# A nanobody against the helices of sigma-70

Target, bacterial RNA polymerase subunit sigma-70: MTVKEYLHQAYRLDQRIKSDTMEAQNLREMAGSVSAIQYDKDRVQTSRNTEAPFARTLEKLWDLEQRIARELEMLSDLKKQIREVIEAVPDTDERMVLKYRYIHNYTWEQIGTELCADARTIRRWHGNALLHASLPENPIEI

Starting nanobody: QVQLVESGGGLVQAEGSLRLSCLVSGDIPELYIMGWYRQAPGKQREFVARILILGLTRYADSVRGRFTISKDNSKKTLYLQMGSLQPEDTAVYYCRLLDSETYWGQGTQVTVSS

The two are predicted to dock like this:
């Protein structure tokens, strides 16, 4: 696994979390609607066959929330390790490029805006930063 | 930045009750998970309770049935209601907020005397 592949894992995991979070929000809205109906259960006996789709929705949401929790833990651990790798890079500009890119998921243009440099200069600093960074002893793999 | 400040710790007798609070301030994310952890002297920090994004709760086996986690979004406060306290519950209790980053409070001491 290259240093670039290792660092890029944070972006991939962040994208997976964003996708799972969007799905959780959709299921949460459905579960909220279902919960309102189930809150009236004692009045109308809603535990019959009409409850099976609601129960599956809640199960899916539970499984998804557990997955998001595990993904967030893994991303937090990965970013902590990545920060240590970045802090070992001697050059300040190179460290800032790596932080913006791999901790904050900025585009090259956004990094250029923050560092007052064009995107070509930022890409060059990034290339140099990768040459100066080293994998940790026990790199996290997602 | 997110800041977490715990309060409500103190000295209590065995079988007593205590309620911890964690005030959340700063740039609070839209989606996050919160929980309580504790660390007894000479031990590793351990999970106590967690509240998930839908409000589902999870507890360590050692506290299930005695502790209740809850959240008041209007007050931006996480709570831990601790009942039937035992000397083994003596620890520094930490509030945690997790989004793509982990934030910890400074901790609040809970001491349970026999």
């Amino acid at each position: 696994m290259t240093v670039k592949e290792y660092l890029h894992q944070a972006y991939r995991l962040d994208q997976r979390i964003k996708s799972d979070t969007m799905e959780a929000q959709n299921l949460r809205e459905m579960a909220g609607s279902v919960s309102a109906i189930q809150y009236d259960k004692d009045r109308v006996q809603t535990s019959r066959n009409t409850e099976a789709p609601f129960a599956r929705t809640l199960e899916k949401l539970w499984d998804l929330e557990q997955r998001i929790a595990r993904e967030l833990e893994m991303l937090s651990d990965l970013k902590k390790q990545i920060r240590e790798v970045i802090e070992a890079v001697p050059d300040t500009d190179e460290r800032m490029v790596l932080k913006y890119r791999y901790i904050h998921n900025y585009t090259w243009e956004q990094i250029g805006t923050e560092l007052c440099a064009d995107a070509r200069t930022i890409r060059r600093w990034h290339g140099n930063a990768l040459l100066h960074a080293s994998l940790p002893e026990n790199p996290i793999e997602i | 930045q997110v800041q977490l400040v715990e309060s409500g710790g103190g000295l209590v007798q065995a079988e007593g009750s205590l309620r911890l609070s964690c005030l959340v301030s700063g740039d609070i994310p839209e989606l996050y998970i919160m929980g309580w952890y504790r660390q007894a002297p000479g031990k590793q920090r351990e999970f106590v309770a967690r509240i998930l994004i839908l409000g589902l709760t999870r507890y360590a086996d050692s506290v299930r049935g005695r502790f209740t986690i809850s959240k008041d979004n209007s007050k931006k406060t996480l709570y831990l209601q601790m009942g039937s306290l035992q000397p083994e519950d003596t620890a520094v209790y930490y509030c945690r907020l997790l989004d793509s980053e982990t934030y910890w409070g400074q901790g609040t001491q809970v001491t349970v005397s026999s």

The site was a helical surface running from target Arg28, Trp62 and Glu65, which faced the nanobody's CDR2 loop, to Leu72, Glu73 and Arg83, which faced CDR3. Numbering is sequential along each chain, not by an antibody scheme. All structures and changes in binding described here were computed, and none was measured. Each candidate was built on the best design so far and compared with it.

## CDR2 around target Glu65 and Gln66

The first candidate, with serine in place of Leu56 in CDR2, was computed to be strongly favorable and was kept. Leucine had rested against target Trp62 and Glu65. Serine hydrogen-bonded to Glu65, as did the backbone of neighboring Gly55 now. A smaller side chain probably let the loop settle around this carboxylate.

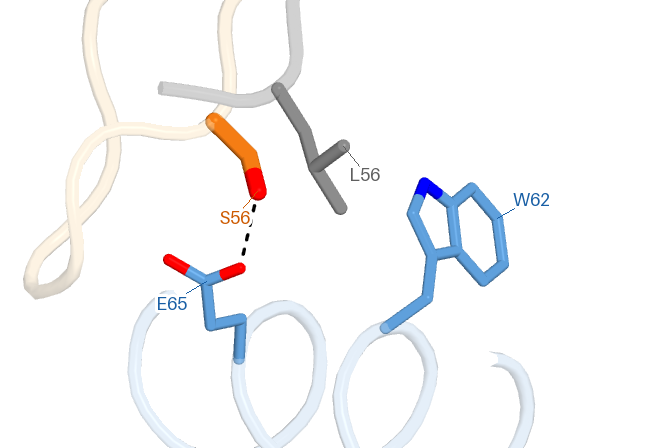
Serine in place of Leu56 near target Trp62 and Glu65, with the old side chain gray, the new one orange and target residues blue. Dashes in these pictures mark polar contacts in a single prediction; the description keeps to bonds found in a majority of the models.

Aspartates in place of Arg58 and Glu101 were predicted to be very helpful, and both were carried forward. Arg58 had only grazed the target, whereas Asp58 lay against Trp62 and hydrogen-bonded to Gln66. Binder Arg50 also turned to Gln66, leaving Glu73. In CDR3, Asp101 preserved the salt bridge to target Arg83. The new contacts suggested position 58 as the source of the gain, but neither change was tested alone.

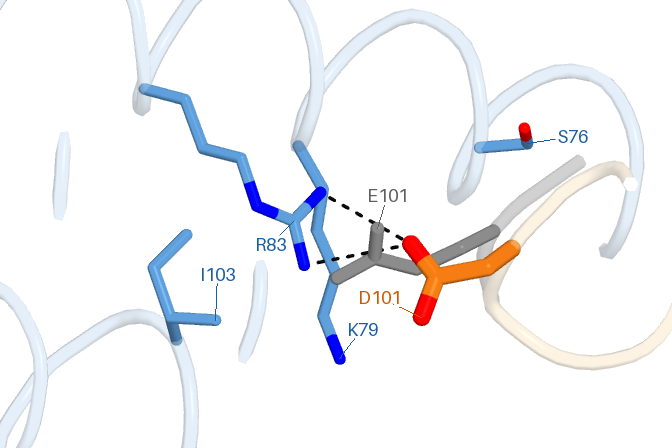
Aspartate in place of Glu101, with target Ser76, Lys79 and Arg83.

Next came valine in place of Leu54, leucine in place of Thr57 and serine in place of Asp99, a combination computed to be favorable and also kept. Val54 lay less against target Arg28 but retained the backbone hydrogen bonds to Arg28 and Glu65, and binder Ile53 added another to Glu65. Positions 57 and 99 remained peripheral. The loop may have fitted more snugly, though no single change could be credited.

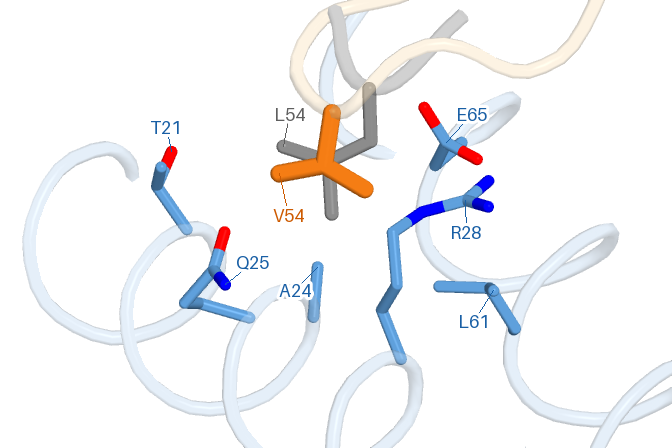
Valine in place of Leu54, with target Ala24, Gln25, Arg28 and Glu65.

## The tip and flanks of CDR2

Phenylalanine in place of Leu31, isoleucine in place of Gly55 and tyrosine in place of Arg96 were together predicted to be harmful, and were dropped. Phe31 reached target Thr21, and Ile55 spread across Arg28, Leu61 and the stretch from Val34 to Ala36. Tyr96, however, lost the salt bridge to Glu73, which binder Arg50 took up, while Leu52 and Asp58 drew away from target Trp62. The added nonpolar contact apparently did not repay these disturbances.

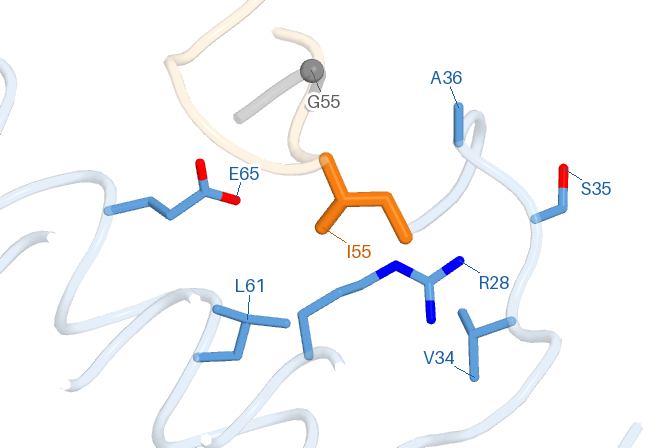
Isoleucine in place of Gly55, with target Arg28, Val34, Ser35, Ala36 and Leu61.

With isoleucine in place of Val54 and asparagine in place of Asp101, the computed effect was neutral, and neither was adopted. Ile54 extended to target Arg28 and Leu61, while uncharged Asn101 gave up the salt bridge to Arg83. Either the effects canceled or both were small.

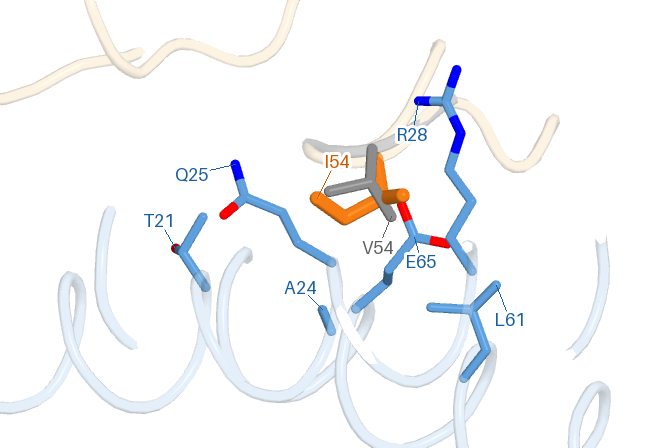
Isoleucine in place of Val54, with target Ala24, Gln25, Arg28, Leu61 and Glu65.

Leucine in place of Ser56 and isoleucine in place of Asp58 were computed to be unfavorable, and were discarded. Leu56 could not make serine's side-chain hydrogen bonds to target Arg28 and Glu65. Ile58 found no lasting partner, and binder Arg50 let go of Gln66. This patch seemed poorly suited to bulky nonpolar side chains.

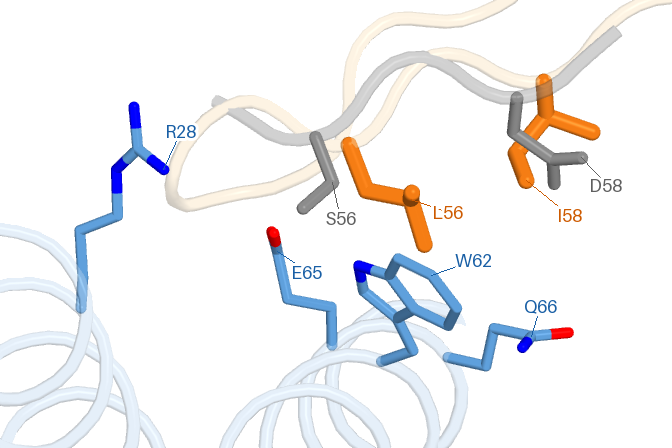
Leucine in place of Ser56 and isoleucine in place of Asp58, with target Arg28, Trp62, Glu65 and Gln66.

A candidate with leucine in place of Arg50 and lysine in place of Leu52 was predicted to be harmful and set aside. Lys52 still lay along target Trp62 and Glu65 and gained a hydrogen bond to Gln66, but the bonds to Gln66 from positions 50 and 58 disappeared. Arg50 may have helped to position its oppositely charged neighbor Asp58.

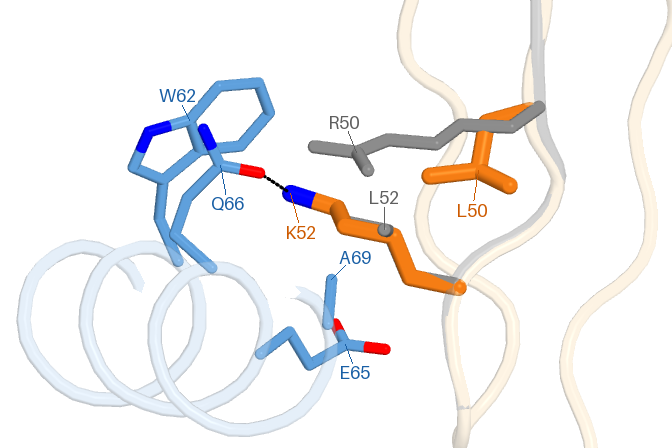
Leucine in place of Arg50 and lysine in place of Leu52, with target Trp62, Glu65 and Gln66.

For aspartate in place of Leu31, histidine in place of Val54 and tryptophan in place of Gly55, the prediction was unfavorable, so none was retained. Asp31 only skimmed the target. His54 hydrogen-bonded to target Gln25 and the Thr21 backbone, and Trp55 leaned on Arg28. Yet the backbone bonds from position 54 to Arg28 and from 55 to Glu65 were lost, and binder Ile53 left Ile68. The rings probably displaced the loop's tip.

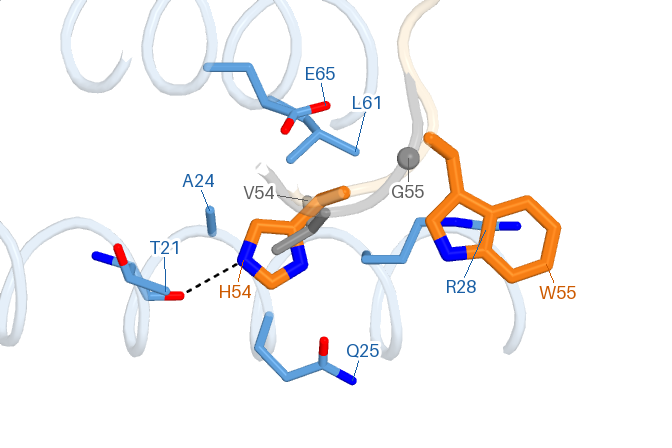
Histidine in place of Val54 and tryptophan in place of Gly55, with target Thr21, Gln25, Arg28 and Glu65.

Glycine in place of Leu52, valine in place of Ile53 and leucine in place of Ser56 made a candidate that was computed to be unfavorable and went no further. Val53 kept isoleucine's contacts, but glycine had no side chain to cover target Trp62 and Glu65. Leu56 reached Tyr39 and Leu61 while forfeiting serine's side-chain hydrogen bonds. The gap at 52 and the bulk at 56 were both plausible causes.

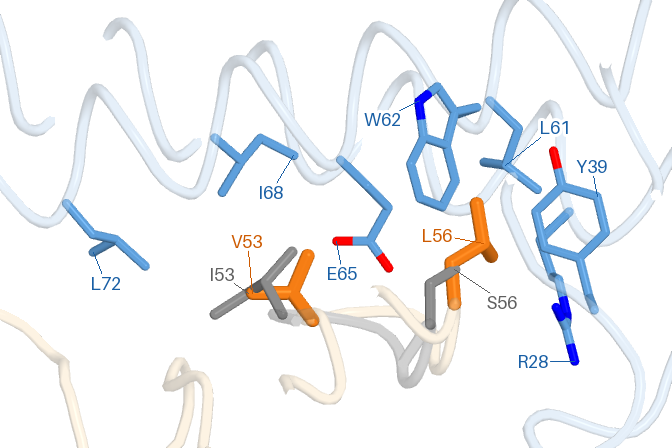
Leucine in place of Ser56 and valine in place of Ile53, with target Tyr39, Trp62, Glu65 and Ile68.

Valine in place of Ile53, paired with alanine in place of Ser100, was predicted to be harmless but offered no gain, so the best design so far stood. Val53 held target Ile68 and Glu65 and also touched Thr21. Ala100 sat against Leu75 and Lys79 just as serine had, suggesting that the hydroxyl was dispensable.

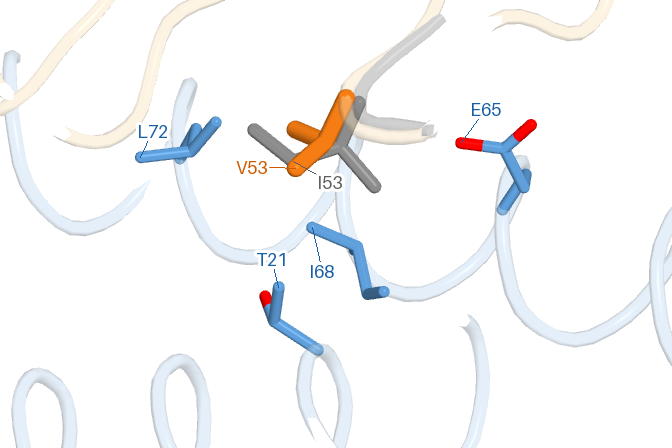
Valine in place of Ile53, with target Thr21, Glu65 and Ile68.

Asparagine in place of Tyr32, leucine in place of Val54 and lysine in place of Asp58 were predicted to be harmful, and were rejected. Position 32 had no stable contact either way. Leu54 lay against target Arg28 again, while binder Ile53 lost its bond to Glu65. Lys58 scarcely reached Gln66, and binder Arg50 swung back to Glu73, perhaps repelled by the new positive charge.

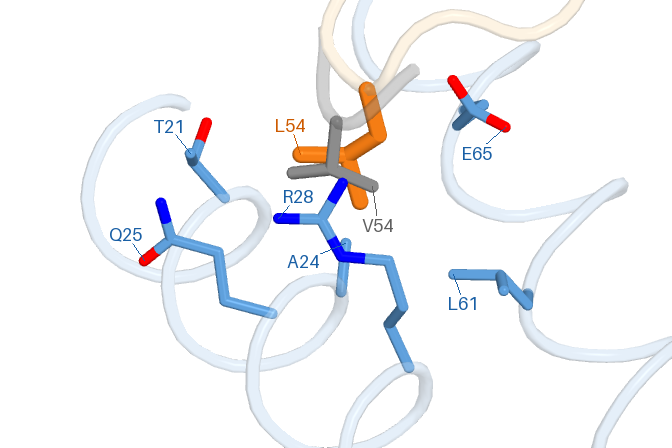
Leucine in place of Val54, with target Ala24, Gln25, Arg28 and Glu65.

On its own, valine in place of Ile53 was computed to be neutral and was not taken up. It preserved the contact with target Ile68 and the backbone bond to Glu65. Nearby, binder Ser56 gained a backbone bond to Glu65 as Gly55 lost one. Either branched side chain appeared to fit.

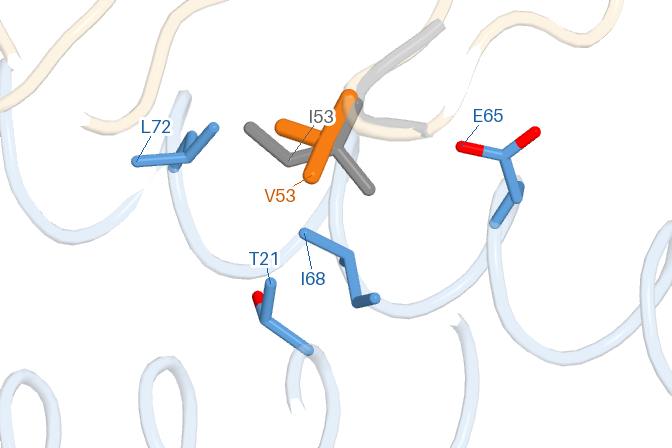
Valine in place of Ile53, with target Thr21, Glu65, Ile68 and Leu72.

Alanine in place of Ser56 and asparagine in place of Asp101 were predicted to be harmless, without earning a place in the design. Ala56 bonded to target Glu65 through its backbone, binder Leu57 met Gln38 and Tyr39, and Asp58 released Gln66. Asn101 hydrogen-bonded to Arg83 instead of forming a salt bridge. Smallness at position 56 may therefore have mattered more than the hydroxyl.

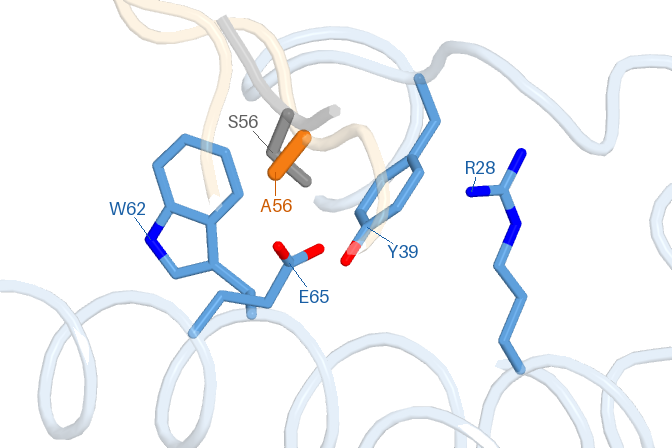
Alanine in place of Ser56, with target Arg28, Tyr39, Trp62 and Glu65.

## CDR1 and CDR3 around target Leu72 and Ser76

Serine in place of Thr102 left predicted binding about the same and was not kept. Threonine had hydrogen-bonded to target Ser76 through both side chain and backbone, whereas serine only brushed it. Those bonds may have added little beyond what water could supply.

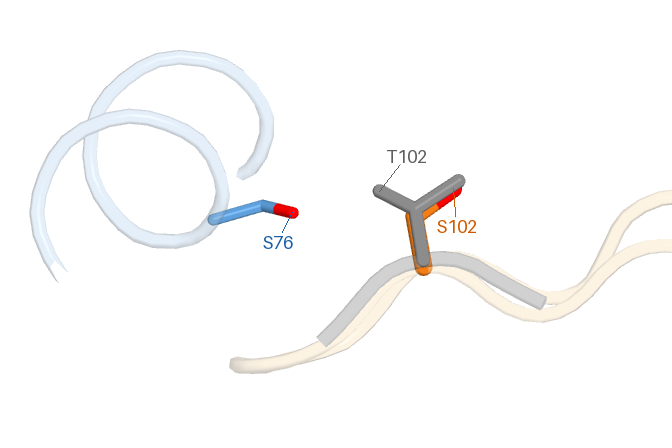
Serine in place of Thr102, with target Ser76.

In CDR1, isoleucine in place of Leu31 was computed to be neutral, and leucine stayed. Leucine had lightly touched target Lys18 and Thr21, while isoleucine settled against Lys18 and Leu72. Closer contact at this edge brought no predicted benefit.

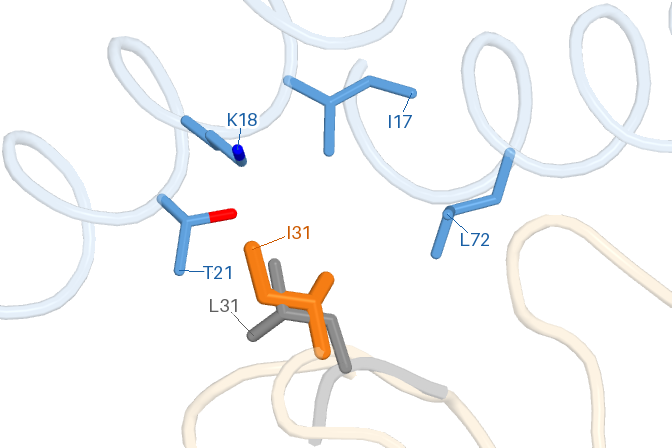
Isoleucine in place of Leu31, with target Lys18, Thr21 and Leu72.

Phenylalanine in place of Leu98 was predicted to be harmful and was discarded. Both side chains lay on target Leu72 and Glu73, but with phenylalanine, binder Thr102 lost its backbone bond to Ser76. Since that bond had seemed expendable, the contacts did not fully explain the result. The rigid ring may simply have fitted less well.

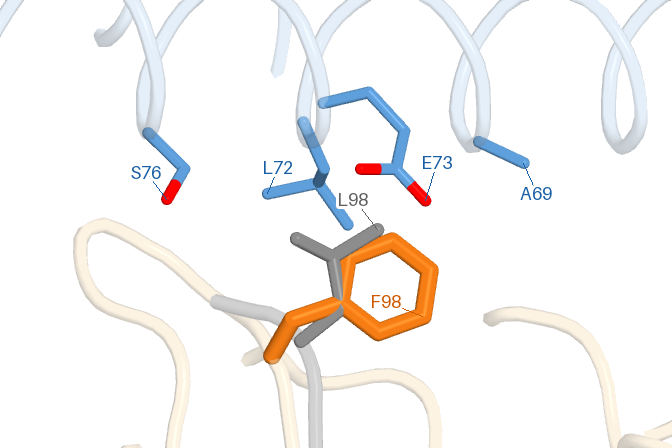
Phenylalanine in place of Leu98, with target Ala69, Leu72, Glu73 and Ser76.

## The whole interface

The best design overall was the third candidate, carrying Val54, Ser56, Leu57, Asp58, Ser99 and Asp101. Its interface was modelled with confidence, and its predicted binding was far better than the starting nanobody's.

Final nanobody: QVQLVESGGGLVQAEGSLRLSCLVSGDIPELYIMGWYRQAPGKQREFVARILIVGSLDYADSVRGRFTISKDNSKKTLYLQMGSLQPEDTAVYYCRLLSSDTYWGQGTQVTVSS

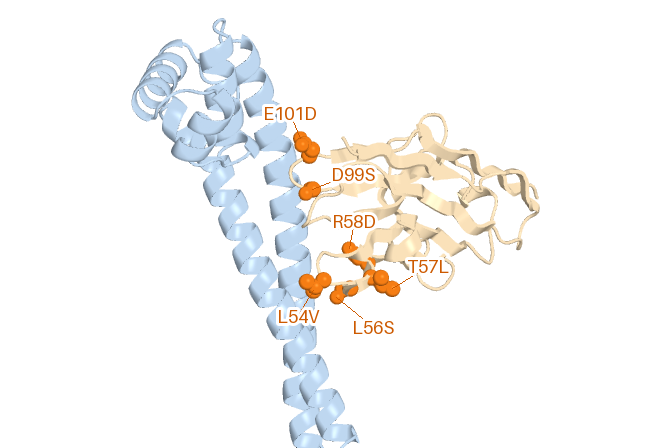
The final complex, with the target pale blue, the binder pale orange and side chains that differ from the start as orange spheres.

The predictions favored a compact CDR2 tip, with binder residues 53 to 55 offering their backbone to target Glu65 and Arg28. This went with isoleucine or valine at 53 and 54, glycine at 55 and, most clearly, a small residue such as serine at 56. Beside the tip, they favored Leu52 against target Trp62, with Arg50 and Asp58 facing Gln66, though that evidence came from combined changes.

Farther along the site, binder Ile33 and Leu98 covered target Leu72, and Arg96 paired with Glu73. Binder positions 31 and 100 to 102 tolerated conservative changes. The predictions argued against phenylalanine at 98 and leucine at 56 and, less directly, against bulk at 55 or a nonpolar or positive residue at 58.